Student: What is the target, and where does the binder sit on it?

Tutor: It is a putative bacterial transposase, possibly just one domain of it. The site is an exposed strand, together with the loops and helices around it.

Student: Here is the target sequence: MDKTLYKKNRHAIFRLKYHLVVVSKFKRDVINEEIAKRLQEIAKEIFEEAWKCEITNIEFKPNYVHIAFETQPQVQLSKLVNNFKTVSSRLIRKEFKEDVKKYYFDKSYFWAPSYCLLSVGNNANVIIDEYVNNLVEE

And here is the starting design, a 77-residue minibinder: GKIRVEILSVTETGAILFKVRDESDPDPNNFSLMQGQGKLGLSKEELIARVRAEIKRSYVSDLDSYEVDFEVPPSLQ

The two are predicted to dock like this:
């Protein structure tokens, strides 16, 4: 079925586009290639399978992930984001103990507590860069 | 519950940038940076209304049950 254009007996299907950015705790460069690969699997399971969203792009940096995705109006995004952060933190800390311990020792850390969630519009990348660069934790 | 909302700026394209915190969480770092749809030249009341609508859509659908405290910088008056 052609998902870019689908007609029913009424209105076209409406999709909402968002950008999510989640930054590592204290902006540590904890996300290596293997952790990024695992995070991509987890993101697909949560966003696409559990929450019925569609990831259109996902990009990893050493200290953050940027997920571009489409959703439907009934999805409460704060719950989706918290679910992703909680599940991914738990799995990565369990499966990559030595990599994570190098940065966080015996603390149960992975993500910073804040996140950035933008509806699609102009300048998303500029806003994302400003968020990551200016993020300060105590 | 209580939610604190800090409106930060309106971009050249009219996007309204704001932070949302649930005050039941004492960690000041636990916030969401969000964006609402707006335009240049909106009044304070119009900014708040658009931000409230986006919070209700994407953050907490039962927003009417919360006490919501808005902080708007003087530059956006």
């Amino acid at each position: 079925m052609d998902k870019t254009l689908y007609k029913k007996n009424r209105h076209a299907i409406f999709r909402l586009k968002y950008h999510l950015v989640v930054v590592s705790k204290f902006k540590r460069d904890v996300i290596n290639e293997e952790i990024a690969k695992r995070l991509q699997e987890i993101a697909k399971e949560i966003f696409e399978e559990a929450w019925k969203c569609e990831i259109t792009n996902i990009e990893f940096k050493p200290n953050y992930v940027h997920i571009a995705f489409e959703t439907q109006p009934q999805v409460q995004l704060s719950k989706l984001v918290n679910n992703f952060k909680t599940v991914s933190s738990r799995l990565i800390r369990k499966e990559f103990k030595e990599d994570v311990k190098k940065y966080y020792f015996d603390k149960s850390y992975f993500w910073a507590p804040s996140y950035c969630l933008l509806s699609v519009g102009n300048n998303a990348n500029v806003i994302i860069d400003e968020y990551v660069n200016n993020l300060v934790e105590e | 519950g209580k939610i604190r909302v800090e409106i930060l700026s309106v971009t050249e394209t009219g996007a309204i940038l704001f932070k949302v915190r649930d005050e039941s969480d004492p960690d000041p770092n636990n916030f969401s940076l969000m964006q609402g749809q707006g335009k240049l030249g909106l009044s304070k009341e119009e900014l708040i209304a658009r931000v409230r609508a986006e919070i209700k859509r994407s953050y907490v659908s039962d927003l009417d049950s919360y006490e919501v405290d808005f902080e708007v910088p003087p530059s956006l008056q």

How do they meet?

Tutor: The binder's third strand pairs with the target strand around Tyr115 and Leu117, while its first helix lies against target Leu16, Tyr18 and Leu77. All structures and binding outcomes here are computational estimates, and none has been measured. Each candidate is compared with the parent sequence, meaning the best design so far.

Student: What does Y59H do in the binder's first helix?

Tutor: It is computed to be unfavorable. Tyr59 rests against target Ser78 and makes backbone hydrogen bonds to Gln76 and Ser78. The histidine candidate has no reliable placement, so I can only infer that the smaller, more polar ring fits less well. Tyrosine stays.

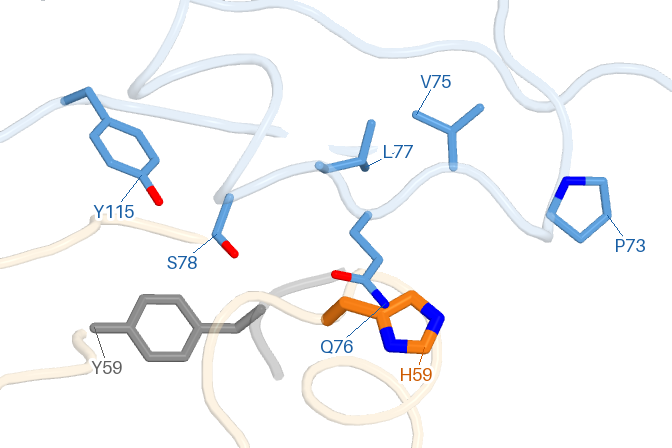
Y59H near target Gln76, Leu77 and Ser78, with the old side chain gray, the new one orange and target residues blue. In every panel, a dashed line is a polar contact in that particular model; the text follows the consensus of the predictions, so the two can differ.

Student: And R57M, in the same helix?

Tutor: This candidate scores below the parent sequence. Arg57 lies against target Leu16 and hydrogen-bonds to Tyr18. Methionine could mimic arginine's greasy stem but lacks its polar tip. That may be the cost, though the new binding geometry is uncertain.

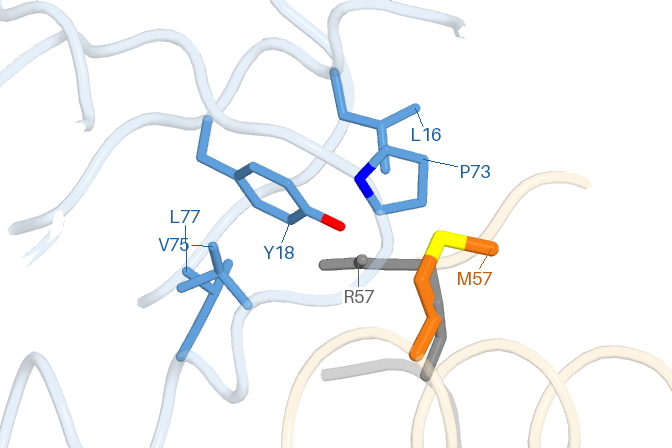
R57M beside target Leu16 and Tyr18.

Student: How does Q35H fare in the third strand?

Tutor: It is predicted to be very harmful. Gln35 touches target Leu118 and hydrogen-bonds to the backbone of Ser119. No dependable complex emerges with histidine, whose rigid ring may be hard to accommodate where the strands meet.

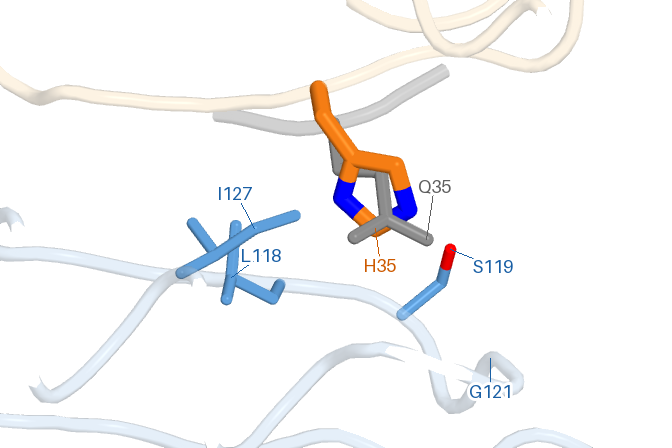
Q35H with target Leu118, Ser119 and Ile127.

Student: What about L17V in the second strand, together with Q35M?

Tutor: The pair is computed to be favorable, and this becomes the parent sequence. Val17 keeps leucine's contact with target Ile127. Met35 still meets Leu118, and now pairs backbone to backbone with Leu117 and Ser119. Binder Thr11 also gains a hydrogen bond to target Asn123. Better strand pairing may explain the gain, but neither substitution can be credited alone.

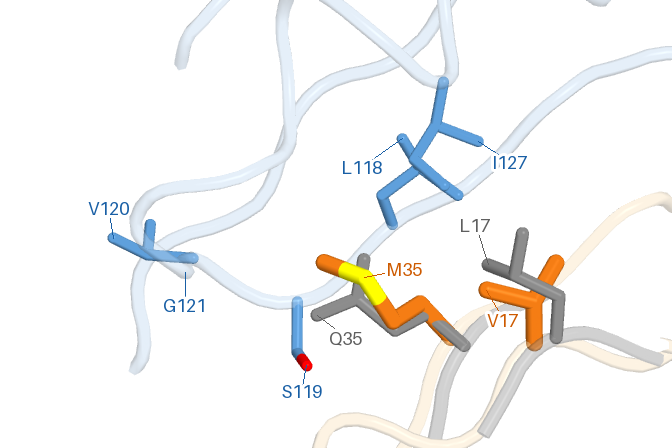
L17V and Q35M near target Leu118, Ser119 and Ile127.

Student: What happens with M35A?

Tutor: It scores far above the parent sequence and is carried forward. Ala35 retains the contact with target Leu118 and the backbone bonds to Ser119, though not the one to Leu117. Elsewhere, binder Ala15 now reaches target Val120, and binder Glu54 hydrogen-bonds to Ser119. My inference is that a methyl group is enough here, and lets the surrounding surfaces settle together.

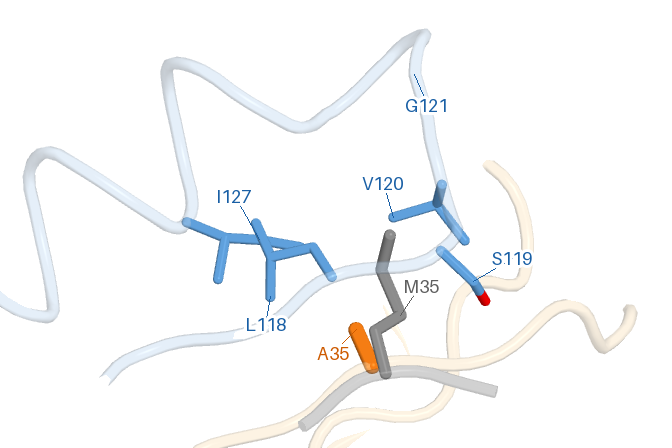
M35A beside target Leu118, Ser119 and Val120.

Student: Suppose F31W, in the loop before the third strand, is combined with G36L within that strand?

Tutor: Together they are predicted to be strongly harmful. Phe31 nestles against target Ser114 and Tyr131, with its backbone bonded to Tyr115, while Gly36 only grazes Ser119 and Val120. Both substitutions add bulk, but without a trustworthy model of the complex I cannot assign the loss to either.

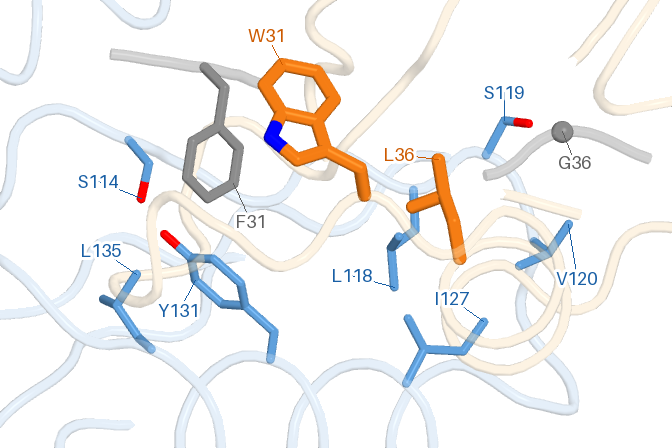
F31W and G36L laid onto the earlier design's pose, near target Ser114, Tyr131, Ser119 and Val120.

Student: How about N29Q in that loop?

Tutor: It is computed to be highly unfavorable. Asn29 contacts target Pro113 and Glu137 and shares a backbone hydrogen bond with Ser114. Glutamine keeps the amide and adds just one carbon, yet the binder's placement becomes uncertain. Perhaps the loop depends on asparagine's particular reach or backbone preferences.

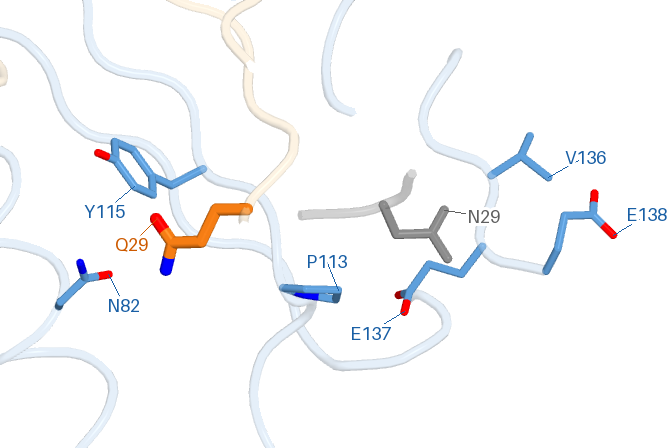
N29Q overlaid on the earlier design's pose, near target Pro113 and Glu137.

Student: Back in the helix, what does S58V do?

Tutor: The candidate scores far below the parent sequence. Ser58 sits against target Tyr18 and Leu77, close enough for backbone hydrogen bonds with Leu77 and Ser78. Valine's branched side chain could crowd that approach and is less suited to a helix, although its contacts cannot be reliably modelled.

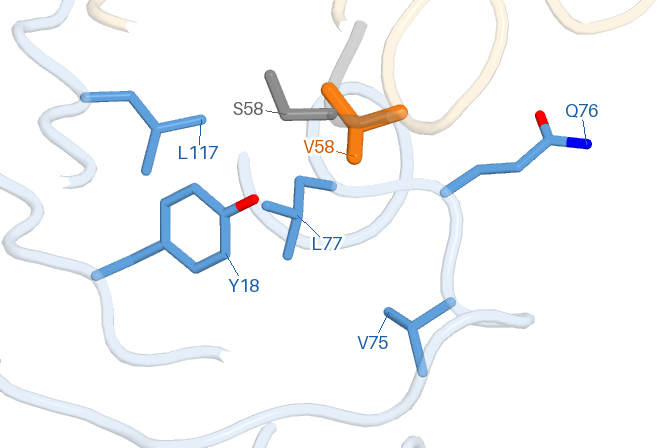
S58V among target Tyr18, Gln76 and Leu77.

Student: And A35E in the third strand?

Tutor: Glutamate is predicted to be very harmful, so alanine stays. No convincing bound arrangement emerges. Where alanine's methyl meets target Leu118, a longer, charged side chain would probably be cramped and partly stripped of water.

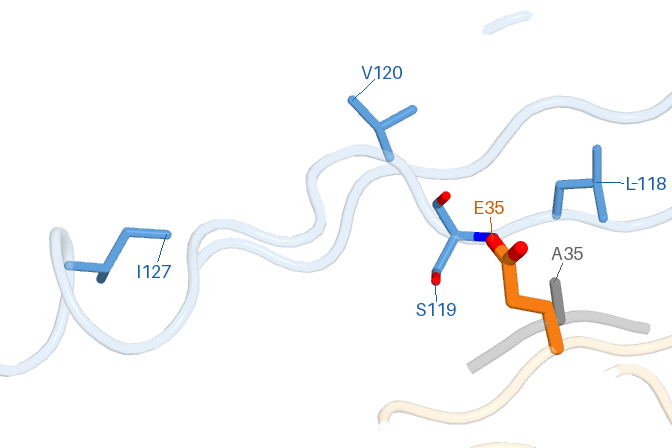
A35E near target Leu118, Val120 and Ile127.

Student: What comes of the loop substitution N30V?

Tutor: It scores far below the parent sequence. Asn30 only brushes target Pro113, and the valine candidate cannot be placed with confidence, so contacts do not explain this. Asparagine may support a turn that valine adopts poorly.

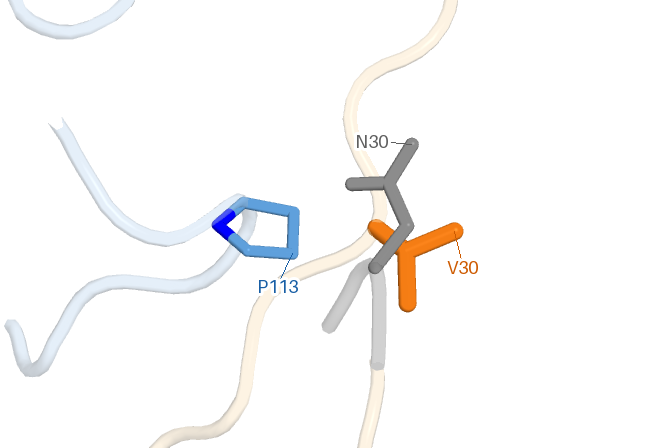
N30V beside target Pro113.

Student: What about E54W in the helix?

Tutor: This substitution is computed to be strongly unfavorable. Glu54 hydrogen-bonds to target Tyr18 and Ser119, linking two parts of the site. Tryptophan is much bulkier and cannot accept hydrogen bonds as a carboxylate does, which may be why no clear binding mode appears.

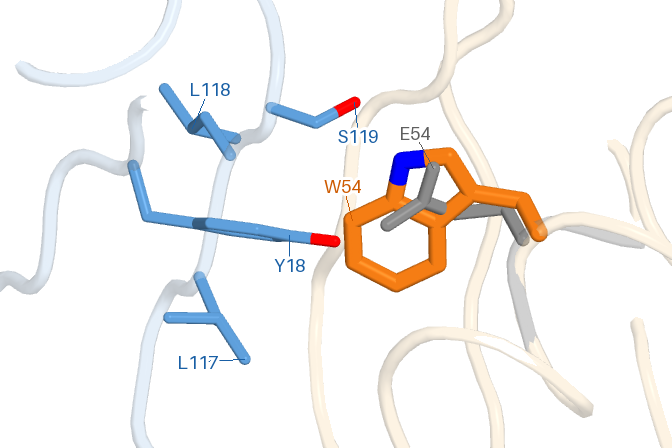
E54W laid onto the earlier design's pose, near target Tyr18 and Ser119.

Student: And E54Y at the same position?

Tutor: Tyrosine is also predicted to be very harmful, and again the complex is poorly defined. Its hydroxyl can hydrogen-bond, but sits at the end of a rigid ring. Both results suggest that the space by target Tyr18 and Ser119 suits a flexible carboxylate better than an aromatic group.

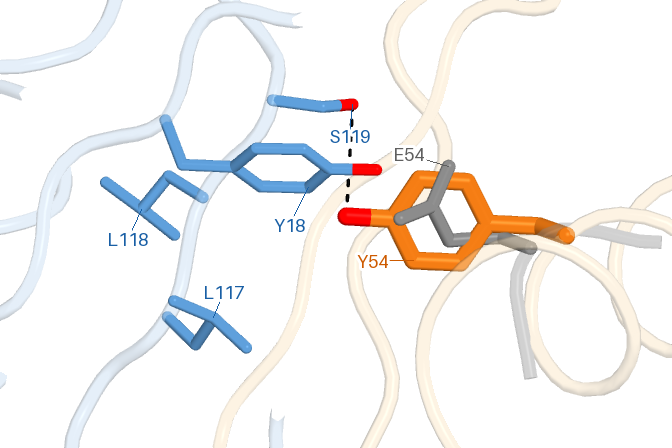
E54Y with target Tyr18, Leu117 and Ser119.

Student: How do V17M and L33F do together, in the second and third strands?

Tutor: They score far below the parent sequence. Met17 still touches target Ile127. Phe33, like leucine, lies against Cys116 and Tyr131 and pairs with the backbone of Tyr115 and Leu117. The visible loss is the hydrogen bond from binder Thr11 to target Asn123. The larger side chains may shift the sheet, but the contacts explain little of so large a drop.

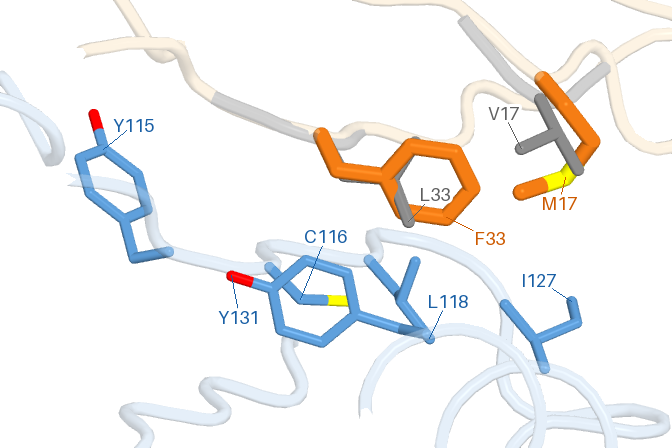
V17M and L33F near target Cys116, Ile127 and Tyr131.

Student: What does G36V do in the third strand?

Tutor: It is predicted to be helpful and joins the parent sequence. Like glycine, Val36 hardly reaches target Ser119 and Val120. The changes are nearby: binder Ala35 gains contact with Val120, and binder Glu54 settles against Tyr18 while losing its bond to Ser119. Valine favors strand geometry, so it may act by steadying the binder's own backbone.

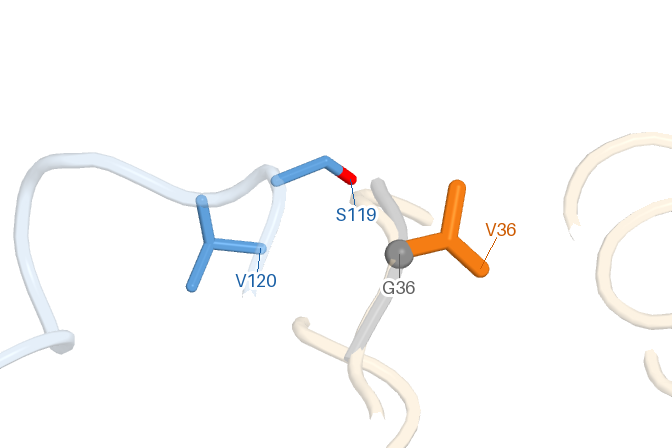
G36V beside target Ser119 and Val120.

Student: With that in place, what about A35Q?

Tutor: Restoring glutamine is computed to be highly unfavorable. Gln35 still touches target Leu118 and Val120, and hydrogen-bonds to Ser119 and Val120, but alanine's backbone-to-backbone pairing with Leu117 and Ser119 is gone. Binder Thr11 and Val17 also lose target Ile127, and Thr11 loses its bond to Asn123. The longer side chain seems to prop the surfaces apart.

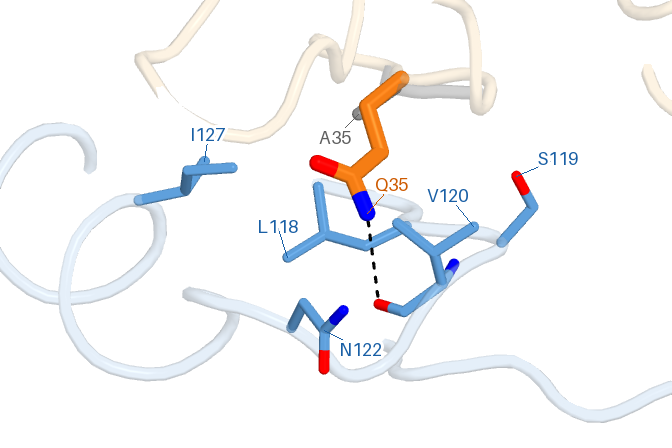
A35Q among target Leu118, Ser119, Val120 and Ile127.

Student: And L33I with Q37W, both in the third strand?

Tutor: That candidate scores below the parent sequence. Ile33 keeps leucine's contacts, and Trp37 leans on target Val120 and Asn122, whereas glutamine only skims Ser119 and Val120. However, binder Phe31 loses target Tyr131, binder Ala35 loses its backbone bond with Leu117, and binder Tyr59 no longer rests against Ser78. Those losses may outweigh the added contact, and either substitution could be responsible.

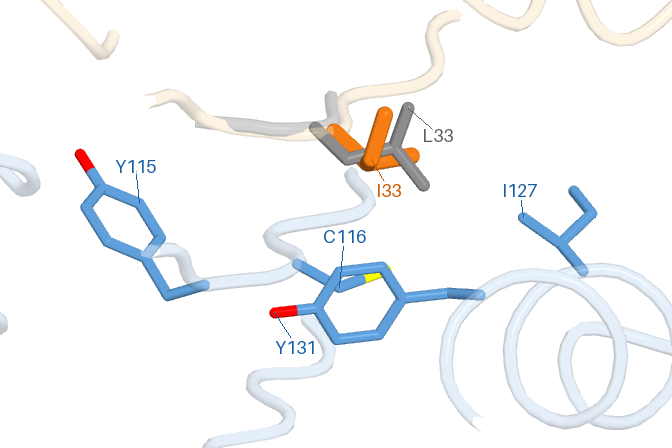
L33I near target Tyr115, Cys116 and Tyr131.

Student: What about E12I in a loop, plus S32D in the third strand?

Tutor: The combination is predicted to be strongly harmful. Glu12 has no consistent contact with the target, while Ser32 both touches and hydrogen-bonds to target Tyr115. A charge beside that ring is a plausible problem, but the candidate's placement is unreliable and the two effects cannot be separated.

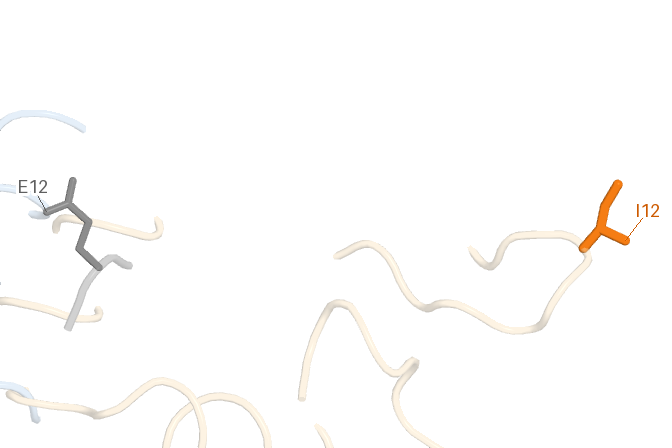
E12I overlaid on the earlier design's pose, with no target residue close enough to be drawn.

Student: How does the loop substitution N29V fare?

Tutor: It scores far below the parent sequence. Val29 keeps the contact with target Pro113, but loses Glu137 and the backbone bond with Ser114. Taken with the glutamine result, this suggests that asparagine's shape helps position the loop for that bond.

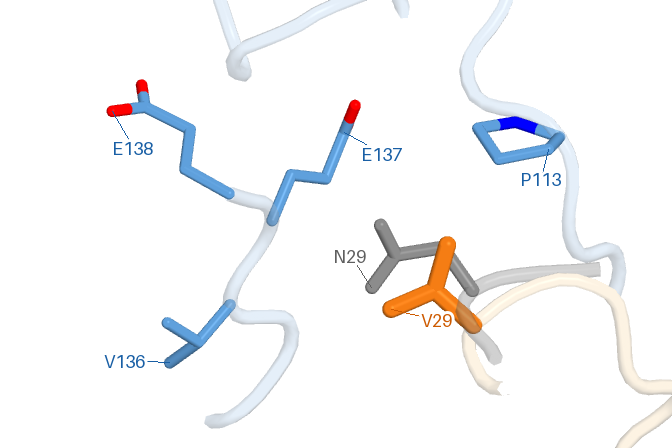
N29V beside target Pro113 and Glu137.

Student: Which design is best overall?

Tutor: The one carrying L17V, Q35A and G36V, which scores far above the start and has a confidently predicted interface. Its sequence is: GKIRVEILSVTETGAIVFKVRDESDPDPNNFSLMAVQGKLGLSKEELIARVRAEIKRSYVSDLDSYEVDFEVPPSLQ

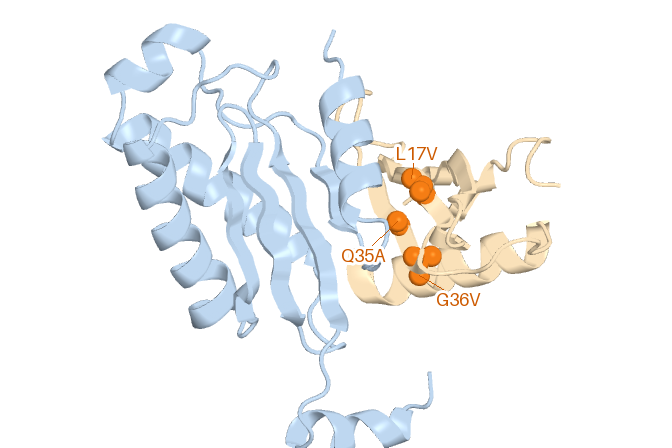
The whole final complex, with the target pale blue, the binder pale orange and the side chains that differ from the start as orange spheres.

Student: So what does this target want from a binder?

Tutor: The predictions favor a strand that pairs closely with the target backbone from Tyr115 to Ser119. Binder position 35 does best with a small side chain, alanine, against target Leu118 and Val120, and position 36 prefers valine to glycine. Binder Val17, Phe31 and Leu33 supply hydrophobic contact with target Ile127, Tyr131 and Cys116. Small hydroxyl side chains add hydrogen bonds, from binder Ser32 to target Tyr115 and from binder Thr11 and Thr13 to target Asn123.

In the binder's loop, the predictions favor keeping Asn29 and Asn30. In its helix, they favor polar Glu54 and Arg57 as partners for target Tyr18, compact Ser58 beside target Leu77, and Tyr59 against target Ser78. They disfavor long or charged side chains at 35, aromatic rings at 54, and valine at 29, 30 or 58. Extra bulk at 17, 31 and 33 also looks risky, though that evidence comes only from paired substitutions.